Interviewer: What chemical problem does this site on the bacterial DUF6980 domain-containing protein pose?

Designer: A binder must fit an exposed strand edge, cover aromatic side chains, and negotiate a mixture of acidic and basic residues, all at once.

Interviewer: The target sequence is: MTSPTHCCAAMAAAIADPTVPVHFVPKFREYGIQVLDGGTSFHELHFCPWCGTRLPSSLRDKWFDDLERAGIDPTEIESIPDKYSDHRWYSES

The starting design, a 91-residue minibinder, is: GLLIRLRIKVPTEEGELIFDVTFRDDDEEAIRRFLRELEEEYPDFIDEFREIVERVVERARELGRSIEVDLQFVIRGGELRIKRAVIRPLQ

Here is the predicted structure of the unmutated complex.
Amino acid sequence: MTSPTHCCAAMAAAIADPTVPVHFVPKFREYGIQVLDGGTSFHELHFCPWCGTRLPSSLRDKWFDDLERAGIDPTEIESIPDKYSDHRWYSES
Amino acid sequence: GLLIRLRIKVPTEEGELIFDVTFRDDDEEAIRRFLRELEEEYPDFIDEFREIVERVVERARELGRSIEVDLQFVIRGGELRIKRAVIRPLQ
């Protein structure tokens, strides 16, 4: 299983470190920072807090658009190809 | 009980918040706690969120499966609406 490439080593380390409140959702290529209020919420990040690079845009909308274009009902369990469960749907081409 | 991982993305005045919670379908305390968290951020929409969470729990029970659900919302004219929804088996 391959990991997605991140903008810098510090970001990659932060995502791998459960004590750092930076979050990455592989299937959407989406970065977030956890709100440390005892709840469950995150804000989307658009820039790396270490190297300052503009992060790639979230693919959340494109993820849904791809399924719609393929005629797949995303509310129908088992309908979604396995590659859409992580980075594979956007990193294989 | 069945596990439900629910991720929701909701607009705020400053951008968007993402909530990412896992609860068992029969853990009423965990569900109530999550709804209180949503009410603190979106007091005008708590009835809508309660209905949505109830439907997510009902869907897991209908399928007899632990599930992962992603929902994206918009607020249009003071109304909360689902823009995108997906359901998958939970890994």

What kind of evidence do we have?

Designer: Every structure and outcome here is computed by prediction, with no assay behind it.

Interviewer: Do the binder substitutions F34→K and R84→E push affinity up or down?

Designer: Far down, by prediction, so the start stands. Binder R84, on strand 4, rests against target F64 and forms a salt bridge with target D65, while F34, on helix 1, only grazes target T40. The mutant cannot be placed reliably. Glutamate may repel D65, and lysine may unsettle the binder's fold, but the two effects cannot be separated.

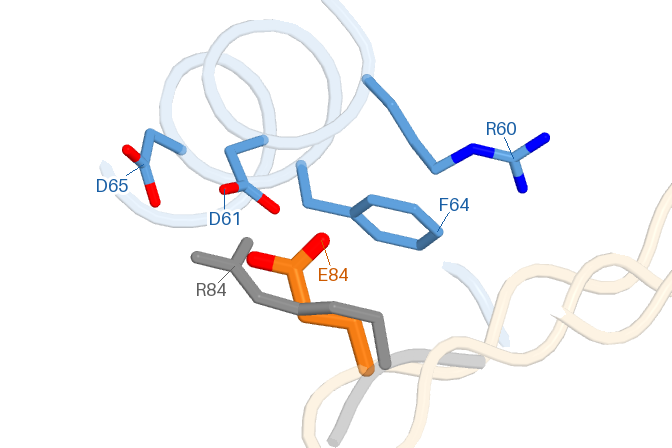
R84→E overlaid on the earlier pose, with the old side chain gray, the new one orange, and target R60, D61, F64 and D65 blue. Throughout, dashed lines are the polar contacts of just the one model drawn; some don't hold up in repeat predictions, and the text doesn't count them.

Interviewer: Tell me if D70→Y with L71→E compromises binding.

Designer: Yes, predicted binding is severely compromised. On binder strand 3, D70 pairs with target K27 and touches target F28, while L71 brushes target R60. No dependable complex emerges afterward. Tyrosine cannot supply the lost charge, though replacing a greasy leucine with an acid could also hurt.

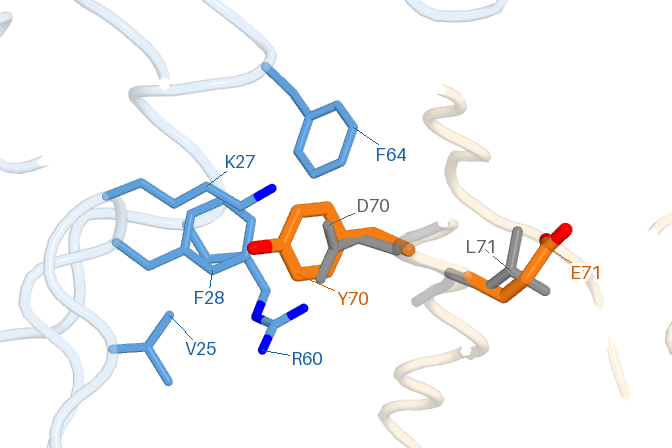
D70→Y and L71→E overlaid on the earlier pose, near target K27, F28 and R60.

Interviewer: Estimate whether I18→L with E40→R improves, impairs or maintains binding.

Designer: It likely improves it greatly, in the model, and this becomes the best design so far. On binder strand 2, leucine keeps isoleucine's packing and backbone hydrogen bond with target F42. On helix 1, E40 has no steady partner, whereas R40 forms a salt bridge with target D37. Binder K9 also trades target E30 and E44 for D61 and escapes the like charge of target R60, while binder D20 and Q72 reach target H23 and F64, respectively. Better charge matching is a plausible cause, but neither substitution is isolated.

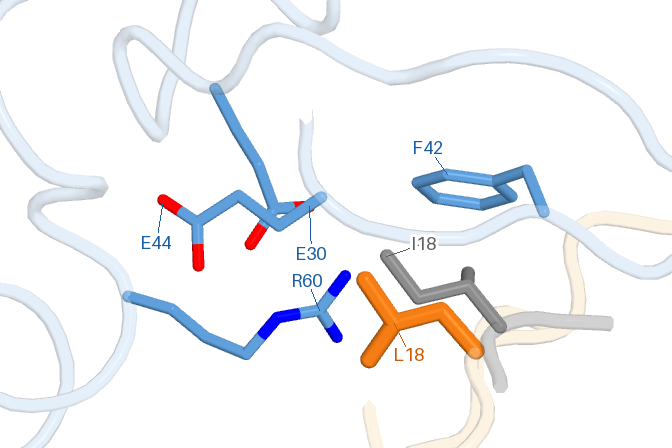
I18→L beside target E30, F42, E44 and R60.

Interviewer: Is binding worse or better with R7→E and E37→I added?

Designer: Much worse, as computed. Binder E37, on helix 1, lies against target G39 and T40 and hydrogen-bonds to T40 and S41, which an isoleucine side chain cannot do. Binder R7, on strand 1, sits near the positive target K27, where an acid looks reasonable. I therefore suspect position 37, although the mutant's placement is too uncertain to tell.

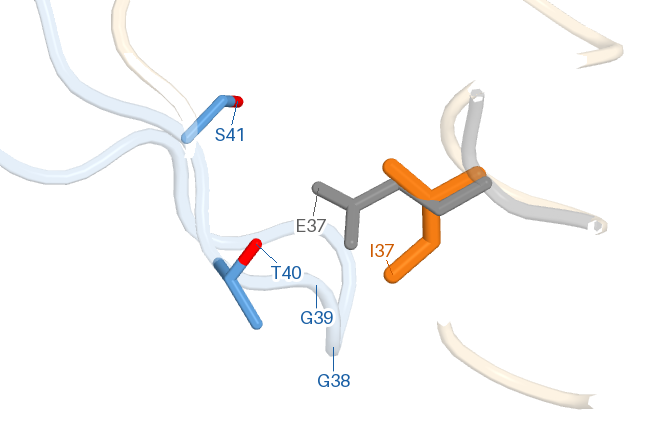
E37→I overlaid on the earlier pose, beside target G38, G39, T40 and S41.

Interviewer: In deciding what to keep, should we expect R7→Y with F19→M to bind worse than the best design so far?

Designer: No, it is predicted to bind about the same, and it is not kept. Binder Y7 exchanges a like-charge encounter for contact with target V25, K27 and F28. On strand 2, M19 leans on target S41 as phenylalanine does. Losses elsewhere, including binder D70's contact with target F28, may offset any benefit.

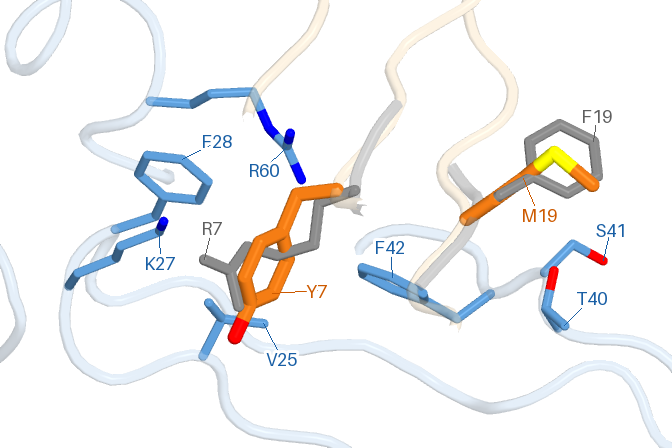
R7→Y and F19→M with target V25, K27, F28 and S41.

Interviewer: I'd welcome your opinion on which way L18→Y with E37→Q moves affinity.

Designer: Sharply down, the prediction says, with no trustworthy bound arrangement. Tyrosine may be too bulky where binder L18 meets target F42. Glutamine can still hydrogen-bond, but may hold the target's T40 and S41 backbone less well than a carboxylate does. Either could be responsible.

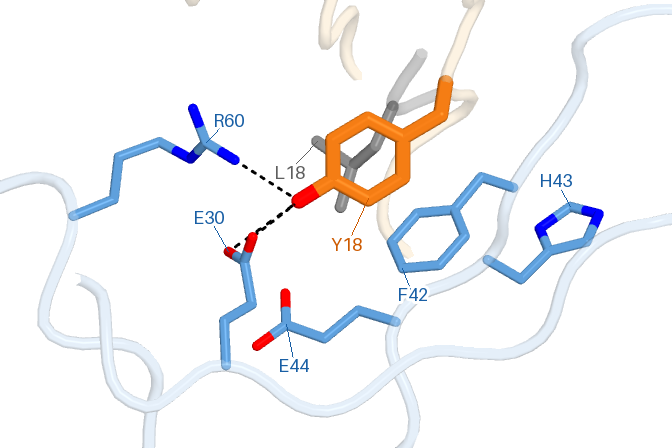
L18→Y among target E30, F42, H43 and E44.

Interviewer: Does V86→A compromise binding?

Designer: It doesn't; it strengthens predicted binding and is carried forward. On binder strand 4, valine touches target W63, F64 and L67, while alanine touches W63, F64 and P74. The smaller side chain may let the strand settle more comfortably against this hydrophobic patch. This lone substitution earns the credit, even though binder D20 loses target H23 and binder I87 loses target I77.

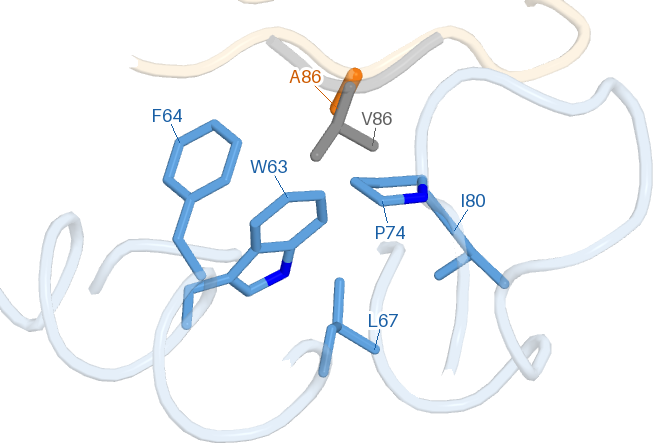
V86→A with target W63, F64, L67 and P74.

Interviewer: Would you estimate that D25→S with S66→N improves, impairs or maintains binding?

Designer: It likely maintains it, as modelled, and neither is kept. Both sit in binder loops without lasting target contact before or after. Binder D20 regains its hydrogen bond to target H23, to no evident advantage.

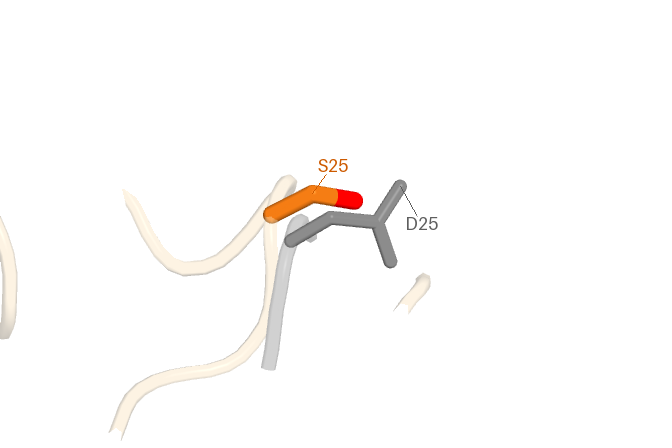
D25→S, with no target residue near enough to draw.

Interviewer: Is binding better or worse with D20→H and E68→Y?

Designer: Far worse, by prediction. Binder D20, on strand 2, pairs backbone to backbone with target T40, and binder E68, on strand 3, forms a salt bridge with target K27. The mutant has no reliable placement. Tyrosine gives up that charge, and histidine might crowd the strand pairing, but both explanations are inferences.

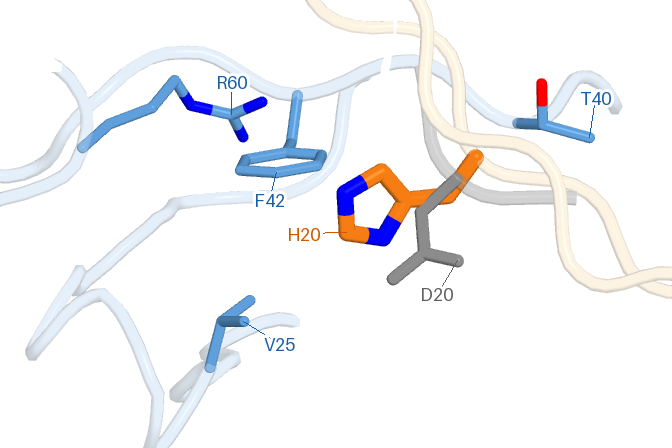
D20→H overlaid on the earlier pose, near target V25, T40 and F42.

Interviewer: Should the mutant with A85→Y and P89→H bind worse than the best design so far?

Designer: No, the expected binding is about the same, so neither is retained. On binder strand 4, A85 skims target F64, P74 and T75, whereas tyrosine rests on T75. Binder H89 keeps proline's contact with target I77 and adds a hydrogen bond to target E78. The added contacts don't explain why nothing improves.

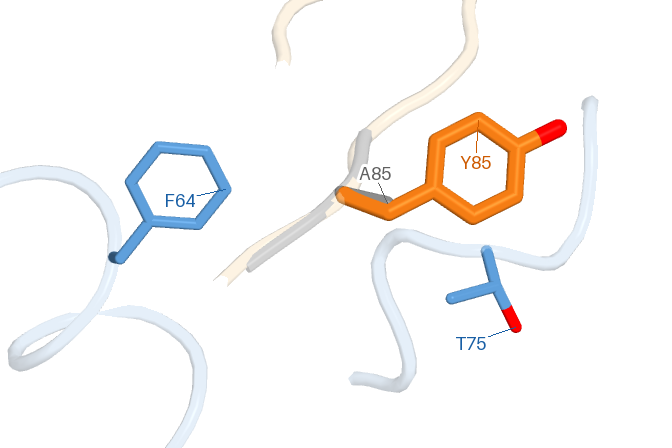
A85→Y beside target F64 and T75.

Interviewer: In your opinion, do L17→I and D70→F push affinity up or down?

Designer: Steeply down, in the prediction. Binder L17, on strand 2, lies against target S41 and H43, and isoleucine's different branching might fit poorly. Phenylalanine at binder position 70 could in principle meet target F28, but cannot form the salt bridge to K27. No credible complex is available to distinguish these effects.

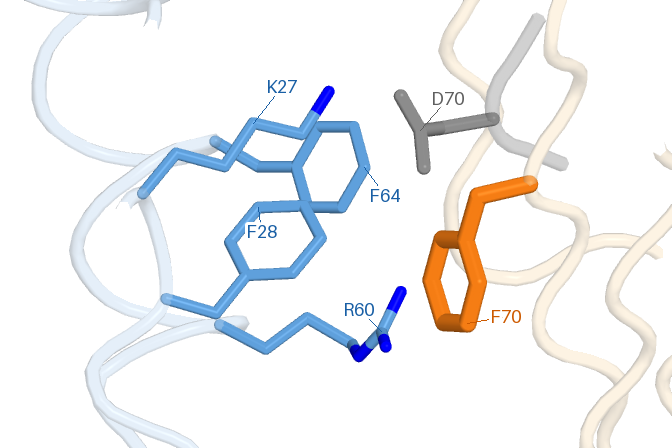
D70→F with target K27, F28, R60 and F64.

Interviewer: Tell me whether E37→K with R84→V compromises binding.

Designer: Yes, modelled binding suffers badly, and the bound position becomes uncertain. Lysine might seem suited to the nearby target D37, but it cannot accept the hydrogen bonds that binder E37 does. Valine lacks the reach and charge of binder R84, which here touches target F64, bonds to the D61 backbone, and pairs with target D65 and E68. Both losses may matter.

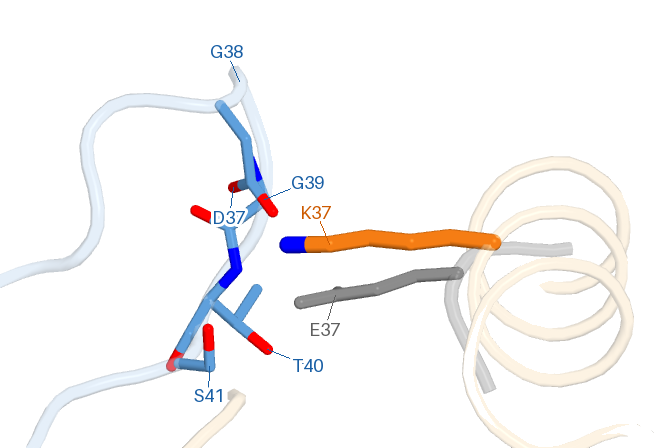
E37→K overlaid on the earlier pose, near target D37, G39, T40 and S41.

Interviewer: What is your estimate for D70→I with A86→S: improved, impaired or maintained?

Designer: Likely impaired, and heavily so, as computed. Isoleucine removes the binder's charge pairing at position 70 with target K27, while serine brings a hydroxyl to where A86 meets the target's hydrophobic W63, F64 and P74. Either could be costly, though the mutant's contacts cannot be read with confidence.

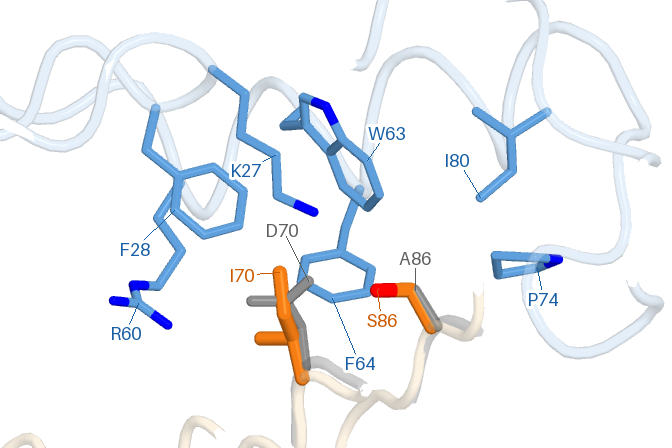
A86→S and D70→I overlaid on the earlier pose, with target K27, F28, W63, F64 and P74.

Interviewer: Is binding worse or better with D20→N and D70→R?

Designer: Predicted binding is much worse, with no convincing pose. Asparagine could in principle preserve binder D20's backbone bond to target T40. Arginine, however, replaces the acid facing target K27 with a positive charge, making it my stronger suspect.

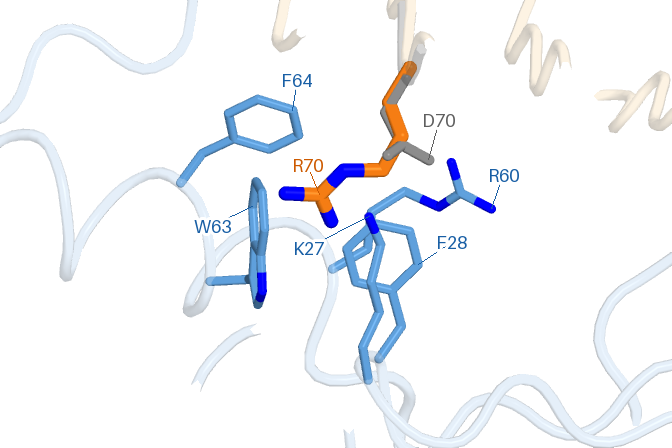
D70→R overlaid on the earlier pose, near target K27, F28 and R60.

Interviewer: May I ask whether R7→L with E41→K should bind worse than the best design so far?

Designer: No, it is predicted to bind better, and both are kept. Binder L7 removes a positive charge beside target K27 and makes only glancing contacts. On helix 1, binder E41 faces the like charge of target D37, whereas K41 forms a salt bridge with it and hydrogen-bonds to target S41. Binder D20 and I87 also recover target H23 and I77. Relieving either repulsion could account for the gain.

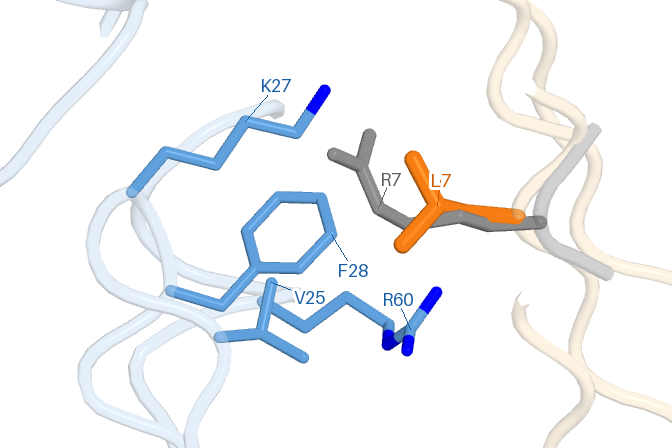
R7→L with target V25, K27, F28 and R60.

Interviewer: Do D70→E and Q72→S move affinity up or down?

Designer: Neither direction, it seems from the prediction, so they are not adopted. Binder E70 retains the salt bridge with target K27 and the contact with F28, supporting the idea that charge matters more than length here. Along strand 3, binder Q72 contacts target R60 and F64 and hydrogen-bonds to D61. Serine gives up most of that, without apparent cost in this pairing.

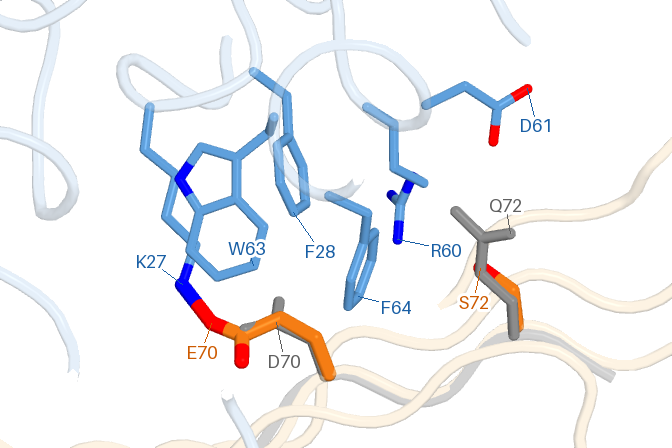
D70→E and Q72→S with target K27, F28, R60, D61 and F64.

Interviewer: Which design comes out best overall?

Designer: The one carrying R7→L, I18→L, E40→R, E41→K and V86→A. It is predicted to bind far better than the start, with a confidently modelled interface. Its sequence is: GLLIRLLIKVPTEEGELLFDVTFRDDDEEAIRRFLRELERKYPDFIDEFREIVERVVERARELGRSIEVDLQFVIRGGELRIKRAAIRPLQ

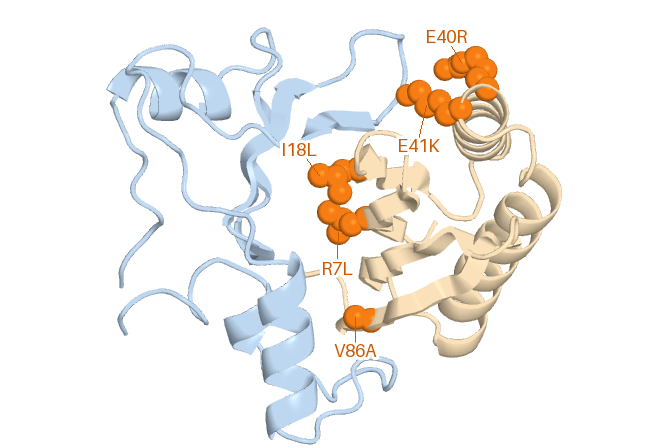
The whole final complex, with the target pale blue, the binder pale orange, and side chains that differ from the start as orange spheres.

Interviewer: So what does this target want from a binder?

Designer: The predictions favor a framework of backbone hydrogen bonds, from binder L18, D20 and I87 to target F42, T40 and P74. They also favor a small nonpolar side chain at binder position 86 against target W63 and F64, the only preference shown by a single substitution.

The rest is inferred from paired changes. Target K27 appears to want acids at binder positions 68 and 70, with aspartate or glutamate serving at 70, and it accepts an uncharged neighbor at 7. Target D65 and E68 suit binder R84. Target D37 suits positive charge around binder positions 40 and 41, with K41 holding that salt bridge in the final design. Yet binder E37 is best kept despite its like charge, probably for its hydrogen bonds to target T40 and S41.

The predictions argue against losing the acids at binder positions 37 and 70 or the arginine at 84, since every mutant that does so fares far worse. More tentatively, they discourage a bulky aromatic at 18 and a polar group at 86.